Side-chain swaps in a nanobody against a TIGR02301 family protein

The target is a TIGR02301 family protein from Paradevosia shaoguanensis, possibly just one domain of it: MSYPARAVDPLYQPQMERLAEIMGSLYFLEPLCKAGGVDWRAQMEGLISADEPDEDRRQRLAGAFNSGYTSFSRLYQTCTPSASEALTRLLVEAEKTARDVHSRYAE

The starting nanobody, numbered sequentially rather than by an antibody scheme, is: QVQLVESGGGLVQAEGSLRLSCLVSGDVSLNILAGWYRQAPGKQREFVARIMLFGITKYADSVRGRFTISKDNSKKTLYLQMGSLQPEDTAVYYCRLYGSESYWGQGTQVTVSS

Here is the predicted structure of the unmutated complex.
């Protein structure tokens, strides 16, 4: 016998998870490539604080962040041209995803 | 420690304008999410405006088009420009930083008379 799942996710949950994943990847890549000035972990914590998710959603967002970090940490040990290109593309995607999440964001 | 101090509140006539400021001090950057909330007597605290990374802003429906949130990272100051004020905007206004824990100011009273 199984219990029913928790309440339905907000429609923006997939985009929020992708944004969390991107922030995790940037949290790894920016120090590696000596780039940035953004604390991506602090940004992720702020998004969670603003969204006020239930525990299940919060854990999925944290998991996405960790996955983004771990996947890049396994691929790159130095800032290769490929790592630098990924950093640039992820910053572009982060802005697009952040704008999409904000347009749908619940208070 | 982190401290948020609001200023700029006061008494203003309907259709008037006010600019609220929130000075942030302590070991924290204003590059994180920041916003304004308000609480009218007998009501729950409600969201007013938020500013995020990339300059993305969000407003409560009740204030959209009349209020503008902005910040100055070099001065560590968050602003709320309030225009076309109405009596329903009367409340204590609080600034907030969204960090690992939320930081709140003590509030500044805005009173809009008819």
């Amino acid at each position: 016998m199984s219990y029913p799942a928790r309440a339905v996710d907000p429609l923006y949950q997939p985009q929020m998870e992708r944004l969390a994943e991107i922030m995790g990847s940037l949290y790894f890549l920016e120090p590696l490539c000596k780039a940035g000035g953004v604390d991506w972990r602090a940004q992720m914590e702020g998004l969670i604080s603003a969204d006020e998710p239930d525990e299940d959603r919060r854990q999925r967002l944290a998991g996405a962040f960790n996955s983004g970090y771990t996947s890049f940490s396994r691929l790159y040990q130095t800032c290769t041209p490929s790592a630098s290109e990924a950093l640039t593309r992820l910053l572009v995607e982060a802005e697009k995803t952040a704008r999409d999440v904000h347009s749908r964001y619940a208070e | 420690q982190v401290q948020l101090v609001e200023s700029g509140g006061g008494l203003v006539q309907a259709e008037g304008s006010l600019r609220l400021s929130c000075l942030v001090s302590g070991d924290v950057s204003l590059n994180i999410l920041a916003g304004w909330y308000r609480q009218a007597p007998g009501k729950q605290r409600e969201f007013v405006a938020r500013i995020m990374l990339f300059g993305i802003t969000k407003y409560a429906d009740s204030v959209r088009g009349r209020f503008t949130i902005s910040k100055d990272n070099s001065k560590k100051t968050l602003y709320l420009q309030m225009g076309s004020l109405q009596p329903e905007d009367t409340a204590v206004y609080y600034c907030r930083l969204y960090g690992s824990e939320s930081y709140w100011g003590q509030g500044t009273q805005v009173t809009v008379s008819s």

All structures and binding outcomes here are computed predictions, with no experiment behind them.

The first mutant is L33V+S100N. The binder's L33, in CDR1, rests on the target's helical G46 and L47, while S100 in CDR3 only grazes target E45. Predicted binding is stronger, and this becomes the parent sequence. Both new residues keep the old contacts, and binder S102 loses its hydrogen bond to target S49. The contacts do not explain the gain, and neither swap can be credited alone.

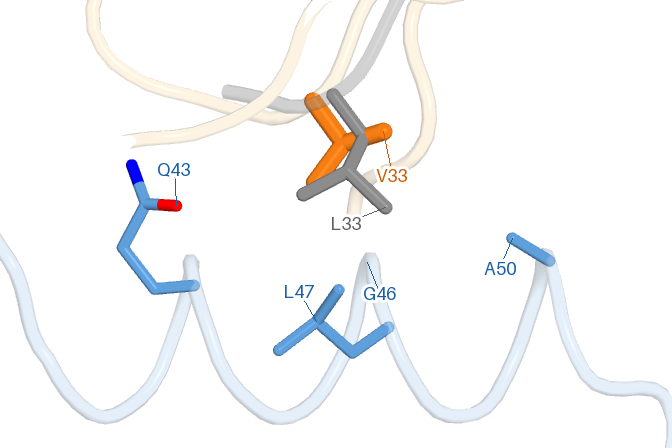
L33V beside target Q43, G46, L47 and A50, with the old side chain gray, the new one orange and target residues blue. Each close-up shows one of several predicted models, with close polar atoms joined by dashes; some don't hold up in repeat predictions, and the text doesn't count them.

Next comes L53Q+I56V, both in CDR2. L53 lies against the target's W40 and Q43, and I56 against its A98, R99 and H102. The pair is heavily disfavored by the calculation, which finds no reliable docking arrangement. Glutamine makes a greasy contact polar and valine shortens another, so either could be responsible.

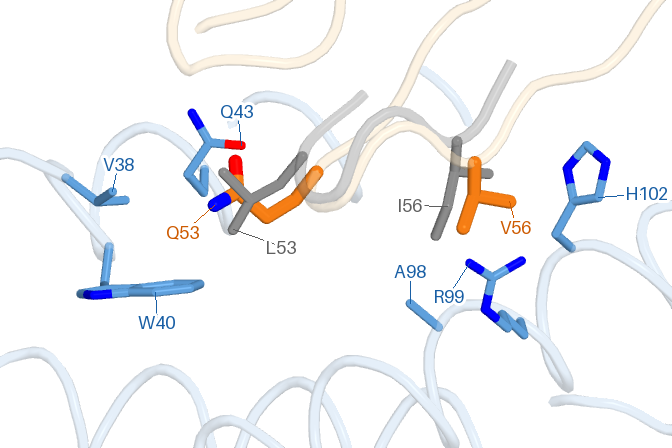
L53Q+I56V with target V38, W40, Q43, A98, R99 and H102.

L53H+I56V changes the same residues, with histidine now replacing the leucine next to target W40. Predicted affinity is far lower than the parent's, and the binder again cannot be placed with confidence. Histidine may be too polar here, but the shared I56V could equally account for both results.

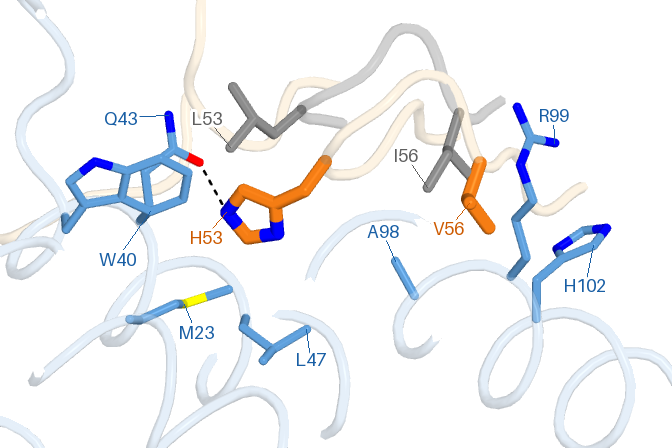
L53H+I56V with target M23, W40, Q43, L47, A98, R99 and H102.

R50L replaces a CDR2 arginine that leans on the target's A50. By the model, this mutant is much less likely to bind. Leucine scarcely reaches the alanine, suggesting that arginine's length matters, and perhaps its charge too.

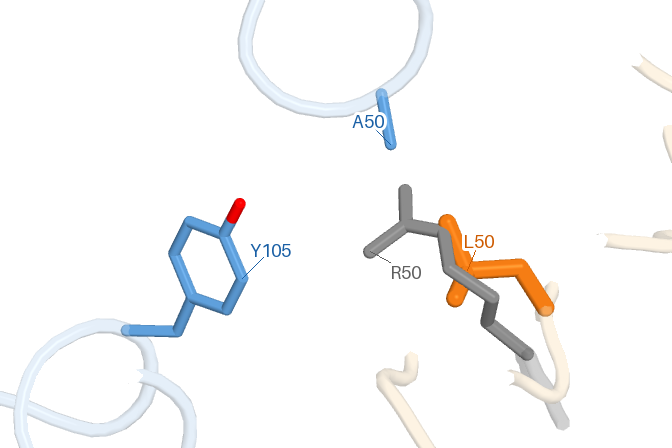
R50L near target A50 and Y105.

M52N alters the CDR2 methionine that contacts both L47 and H102 of the target. Predicted binding is much weaker, with no dependable model of the complex. A long, flexible, nonpolar chain probably bridges these two helices in a way that a short amide cannot.

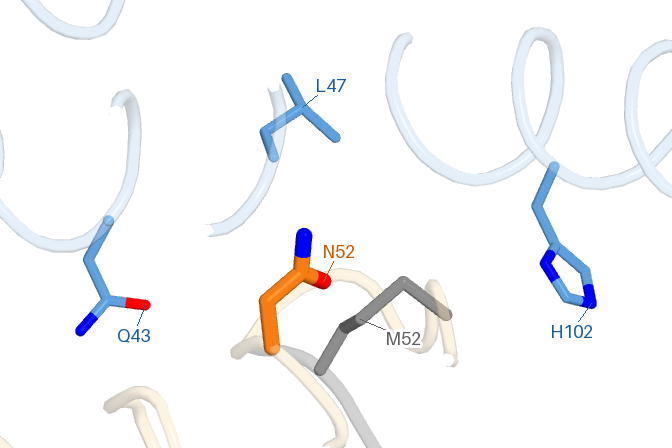
M52N with target Q43, L47 and H102.

With L53F, the leucine on target W40 and Q43 becomes an aromatic ring. Predicted affinity is about the same, and the parent sequence stays. The ring keeps those partners, adds target M23 and A98, and its backbone hydrogen-bonds to Q43, while binder F54 picks up target L91. There seems to be room for phenylalanine, though the extra contacts bring no clear benefit here.

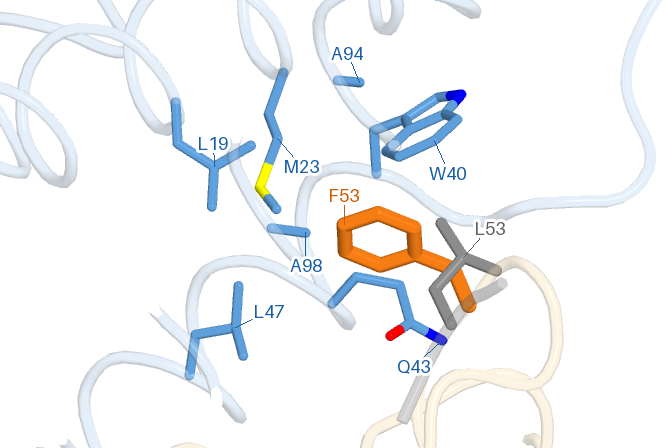
L53F among target L19, M23, W40, Q43, L47, A94 and A98.

I32M swaps a CDR1 isoleucine that sits against target A42. The calculation favors it, and it joins the parent sequence. Methionine only brushes A42 and Q43, so direct packing offers no explanation. An unbranched side chain may let the loop settle differently, but that is conjecture.

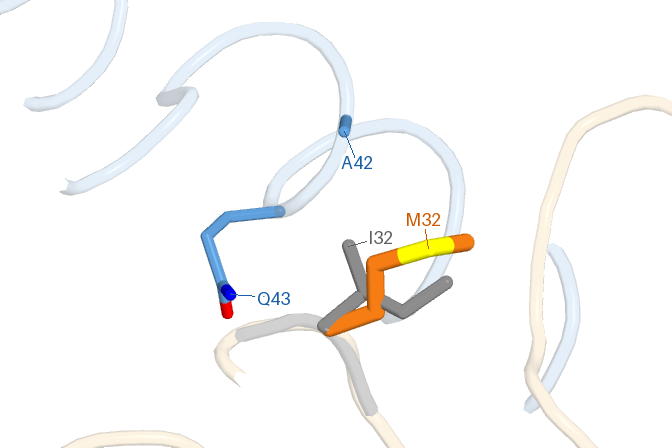
I32M next to target A42 and Q43.

In S29H+Y98W, the CDR1 serine has no consistent partner, while Y98 in CDR3 covers the target's G46, S49 and A50. The mutant is far inferior by the score and yields no trustworthy pose. Those small residues offer a flat stretch of helix that may fit tyrosine better than the bulkier tryptophan, although S29H could also contribute.

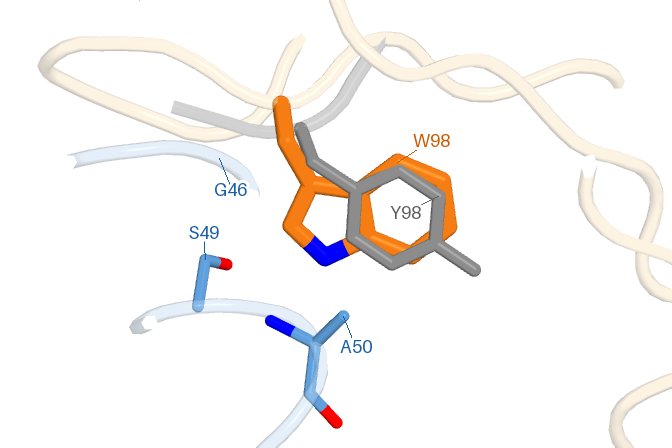
Y98W, laid onto the earlier design's pose, with target G46, S49 and A50.

Y98N changes only that tyrosine, taking its ring off target G46, S49 and A50. Predicted affinity is much lower, and the docking becomes uncertain. This isolates the position: asparagine is probably too small to cover the helix face as tyrosine does.

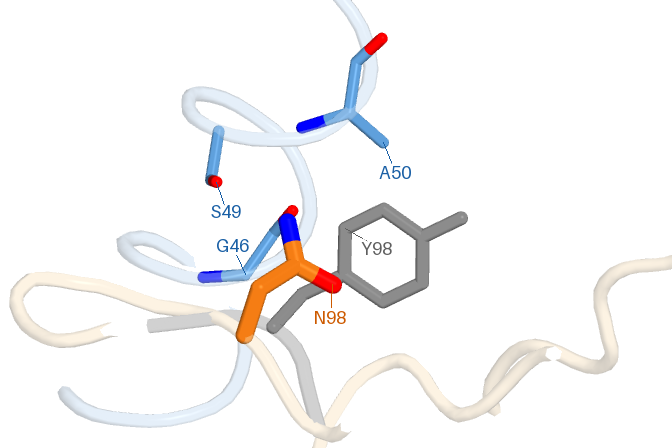
Y98N, superimposed on the earlier design's pose, with target G46, S49 and A50.

I56R+Y98F puts a charge in place of the isoleucine touching target A98, R99 and H102, and removes the hydroxyl from the tyrosine over target G46, S49 and A50. Predicted binding is far weaker, without a credible pose. Arginine might be repelled by the target's R99, but a need for the hydroxyl cannot be excluded.

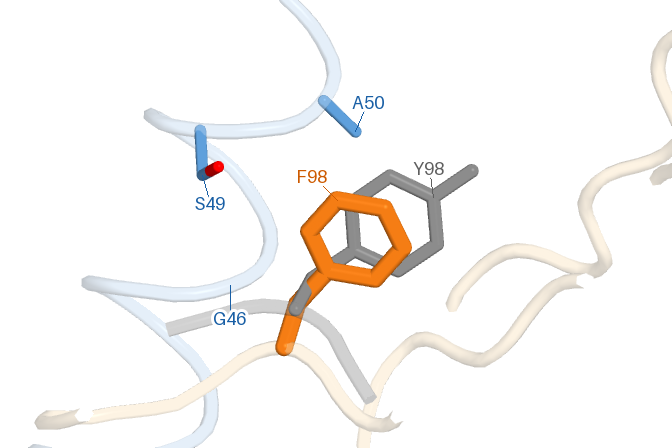
Y98F over target G46, S49 and A50.

Then comes N31F+I56V. N31, in CDR1, hydrogen-bonds to the backbone of target G37 and, through its own backbone, to target Q43; I56 still meets A98, R99 and H102. The model rates this mutant much less likely to bind and cannot settle on a complex. Phenylalanine cannot make the side-chain hydrogen bond, but I56V again confounds the reading.

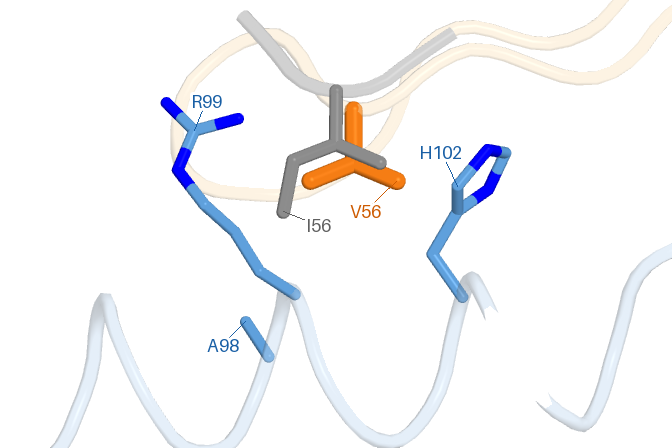
I56V beside target A98, R99 and H102.

L53F returns, now in a parent sequence carrying M32, where the leucine touches target V38, W40 and Q43. This time predicted binding is stronger, and the swap is kept. The ring also reaches target M23, A94 and A98, with a backbone hydrogen bond to Q43. Binder V33 gains Q43, and binder F54 moves onto V38 and W40, giving up A94, A98 and its backbone bond to R99. Phenylalanine probably fills this largely hydrophobic pocket better, though its earlier neutral result suggests that the benefit depends on context.

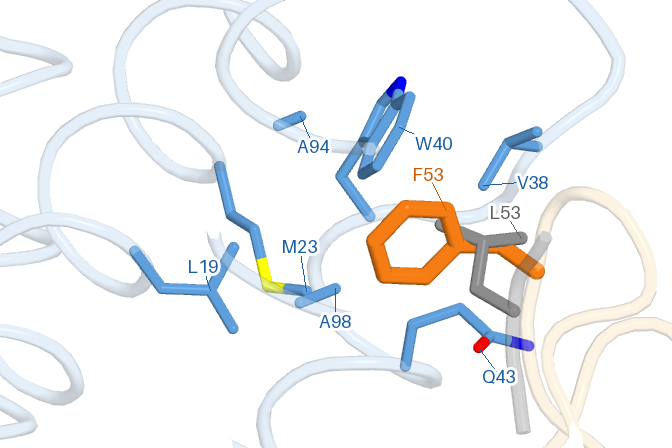
L53F amid target L19, M23, V38, W40, Q43, A94 and A98.

M52H+Y98P replaces both the methionine spanning target L47 and H102 and the tyrosine on target G46, S49 and A50. It is strongly disfavored by the calculation, and no convincing pose emerges. Histidine lacks methionine's flexibility, and proline removes the aromatic face while constraining CDR3, so either might suffice.

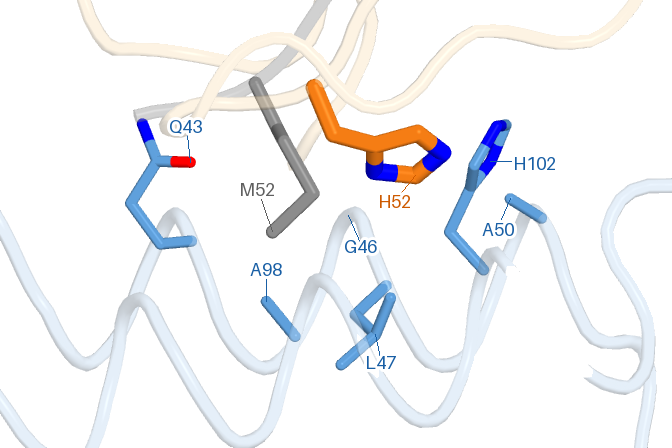
M52H with target Q43, G46, L47, A50, A98 and H102.

R50N shortens the arginine, which now lies against target A50 and H102. Predicted affinity is far lower. Asparagine makes only glancing contact with A50. Binder V33 loses target Q43 and L47, and framework F47 loses target E107, despite new contacts for binder F53, F54 and I56. With both a greasy and a polar replacement faring badly, arginine's reach or charge looks important.

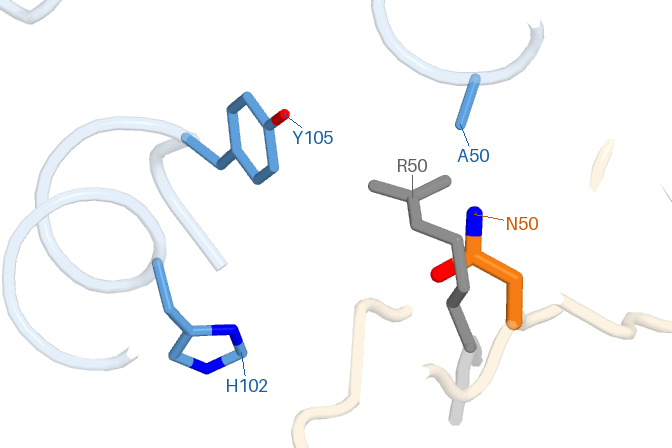
R50N near target A50, H102 and Y105.

F53D puts an acid in place of the ring enclosed by target M23, V38, W40, Q43, A94 and A98. By the score, it is markedly inferior. Aspartate retains V38, W40 and Q43, including the backbone bond, but loses the others, and small gains elsewhere do not compensate. It likely leaves the pocket underfilled while placing a charge in nonpolar surroundings.

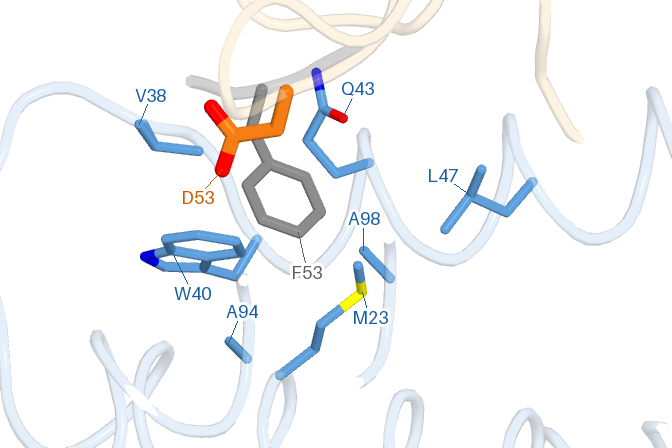
F53D with target M23, V38, W40, Q43, L47, A94 and A98.

F53Q+G99N changes that same ring along with a CDR3 glycine whose backbone hydrogen-bonds to target S49. Predicted binding is much weaker. Glutamine holds only target V38 and Q43, while N99 skims target E45, G46 and S49 without the hydrogen bond. Poorer filling of the pocket and the lost bond are both plausible causes.

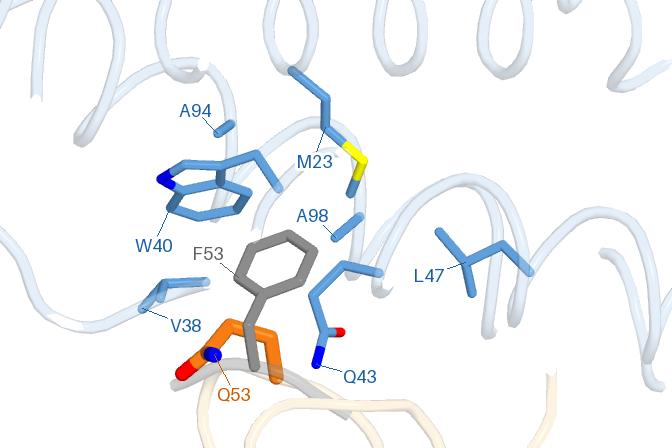
F53Q with target M23, V38, W40, Q43, L47, A94 and A98.

G55D+K58L alters two CDR2 residues. G55 has no steady partner, whereas K58 touches target H102 and E107, forming a salt bridge with E107 and a hydrogen bond to the backbone of Y105. The mutant is favored by the calculation and becomes the parent sequence. D55 has no steady partner either, and L58 keeps only H102. Binder R50 pairs with E107 in this model, which may make the lysine dispensable, but the contacts do not explain the gain or assign it to one swap.

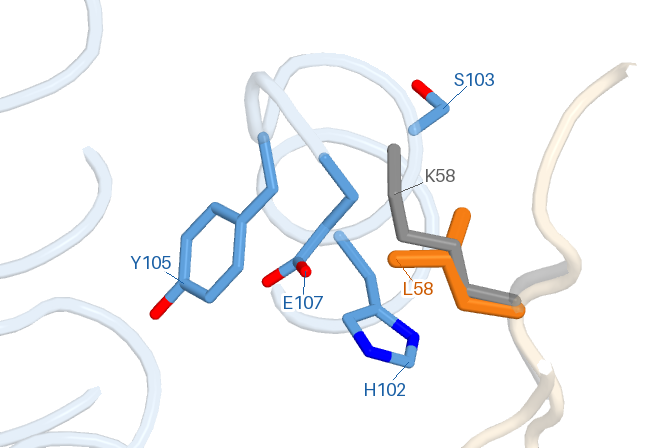
K58L beside target H102, S103, Y105 and E107.

The best design carries I32M+L33V+L53F+G55D+K58L+S100N and has a confidently modelled interface, with far stronger predicted binding than the start: QVQLVESGGGLVQAEGSLRLSCLVSGDVSLNMVAGWYRQAPGKQREFVARIMFFDITLYADSVRGRFTISKDNSKKTLYLQMGSLQPEDTAVYYCRLYGNESYWGQGTQVTVSS

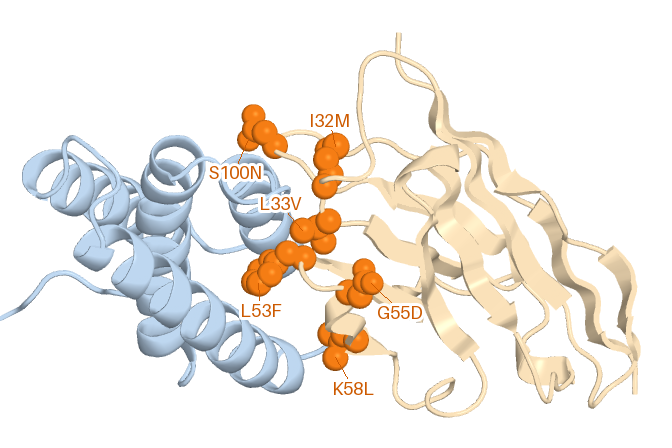
The final complex, with the target pale blue, the binder pale orange and side chains that differ from the start as orange spheres.

For this target, the predictions favor a binder that covers the helix face from Q43 to A50 and fills the pocket lined by M23, V38, W40, A94 and A98. On the binder, that means a large hydrophobe at 53, best phenylalanine, with F54 alongside. It also means a long nonpolar M52 between target L47 and H102, a long, positive R50 reaching target H102 and E107, and the ring of Y98 over target G46, S49 and A50. Binder N31, R96 and G99 supply hydrogen bonds, and I56 packs against target E95 and R99; these are sensible to keep, though none is tested alone. The predictions argue against an acid, and probably other polar groups, at binder position 53, and against short replacements at 50, 52 and 98.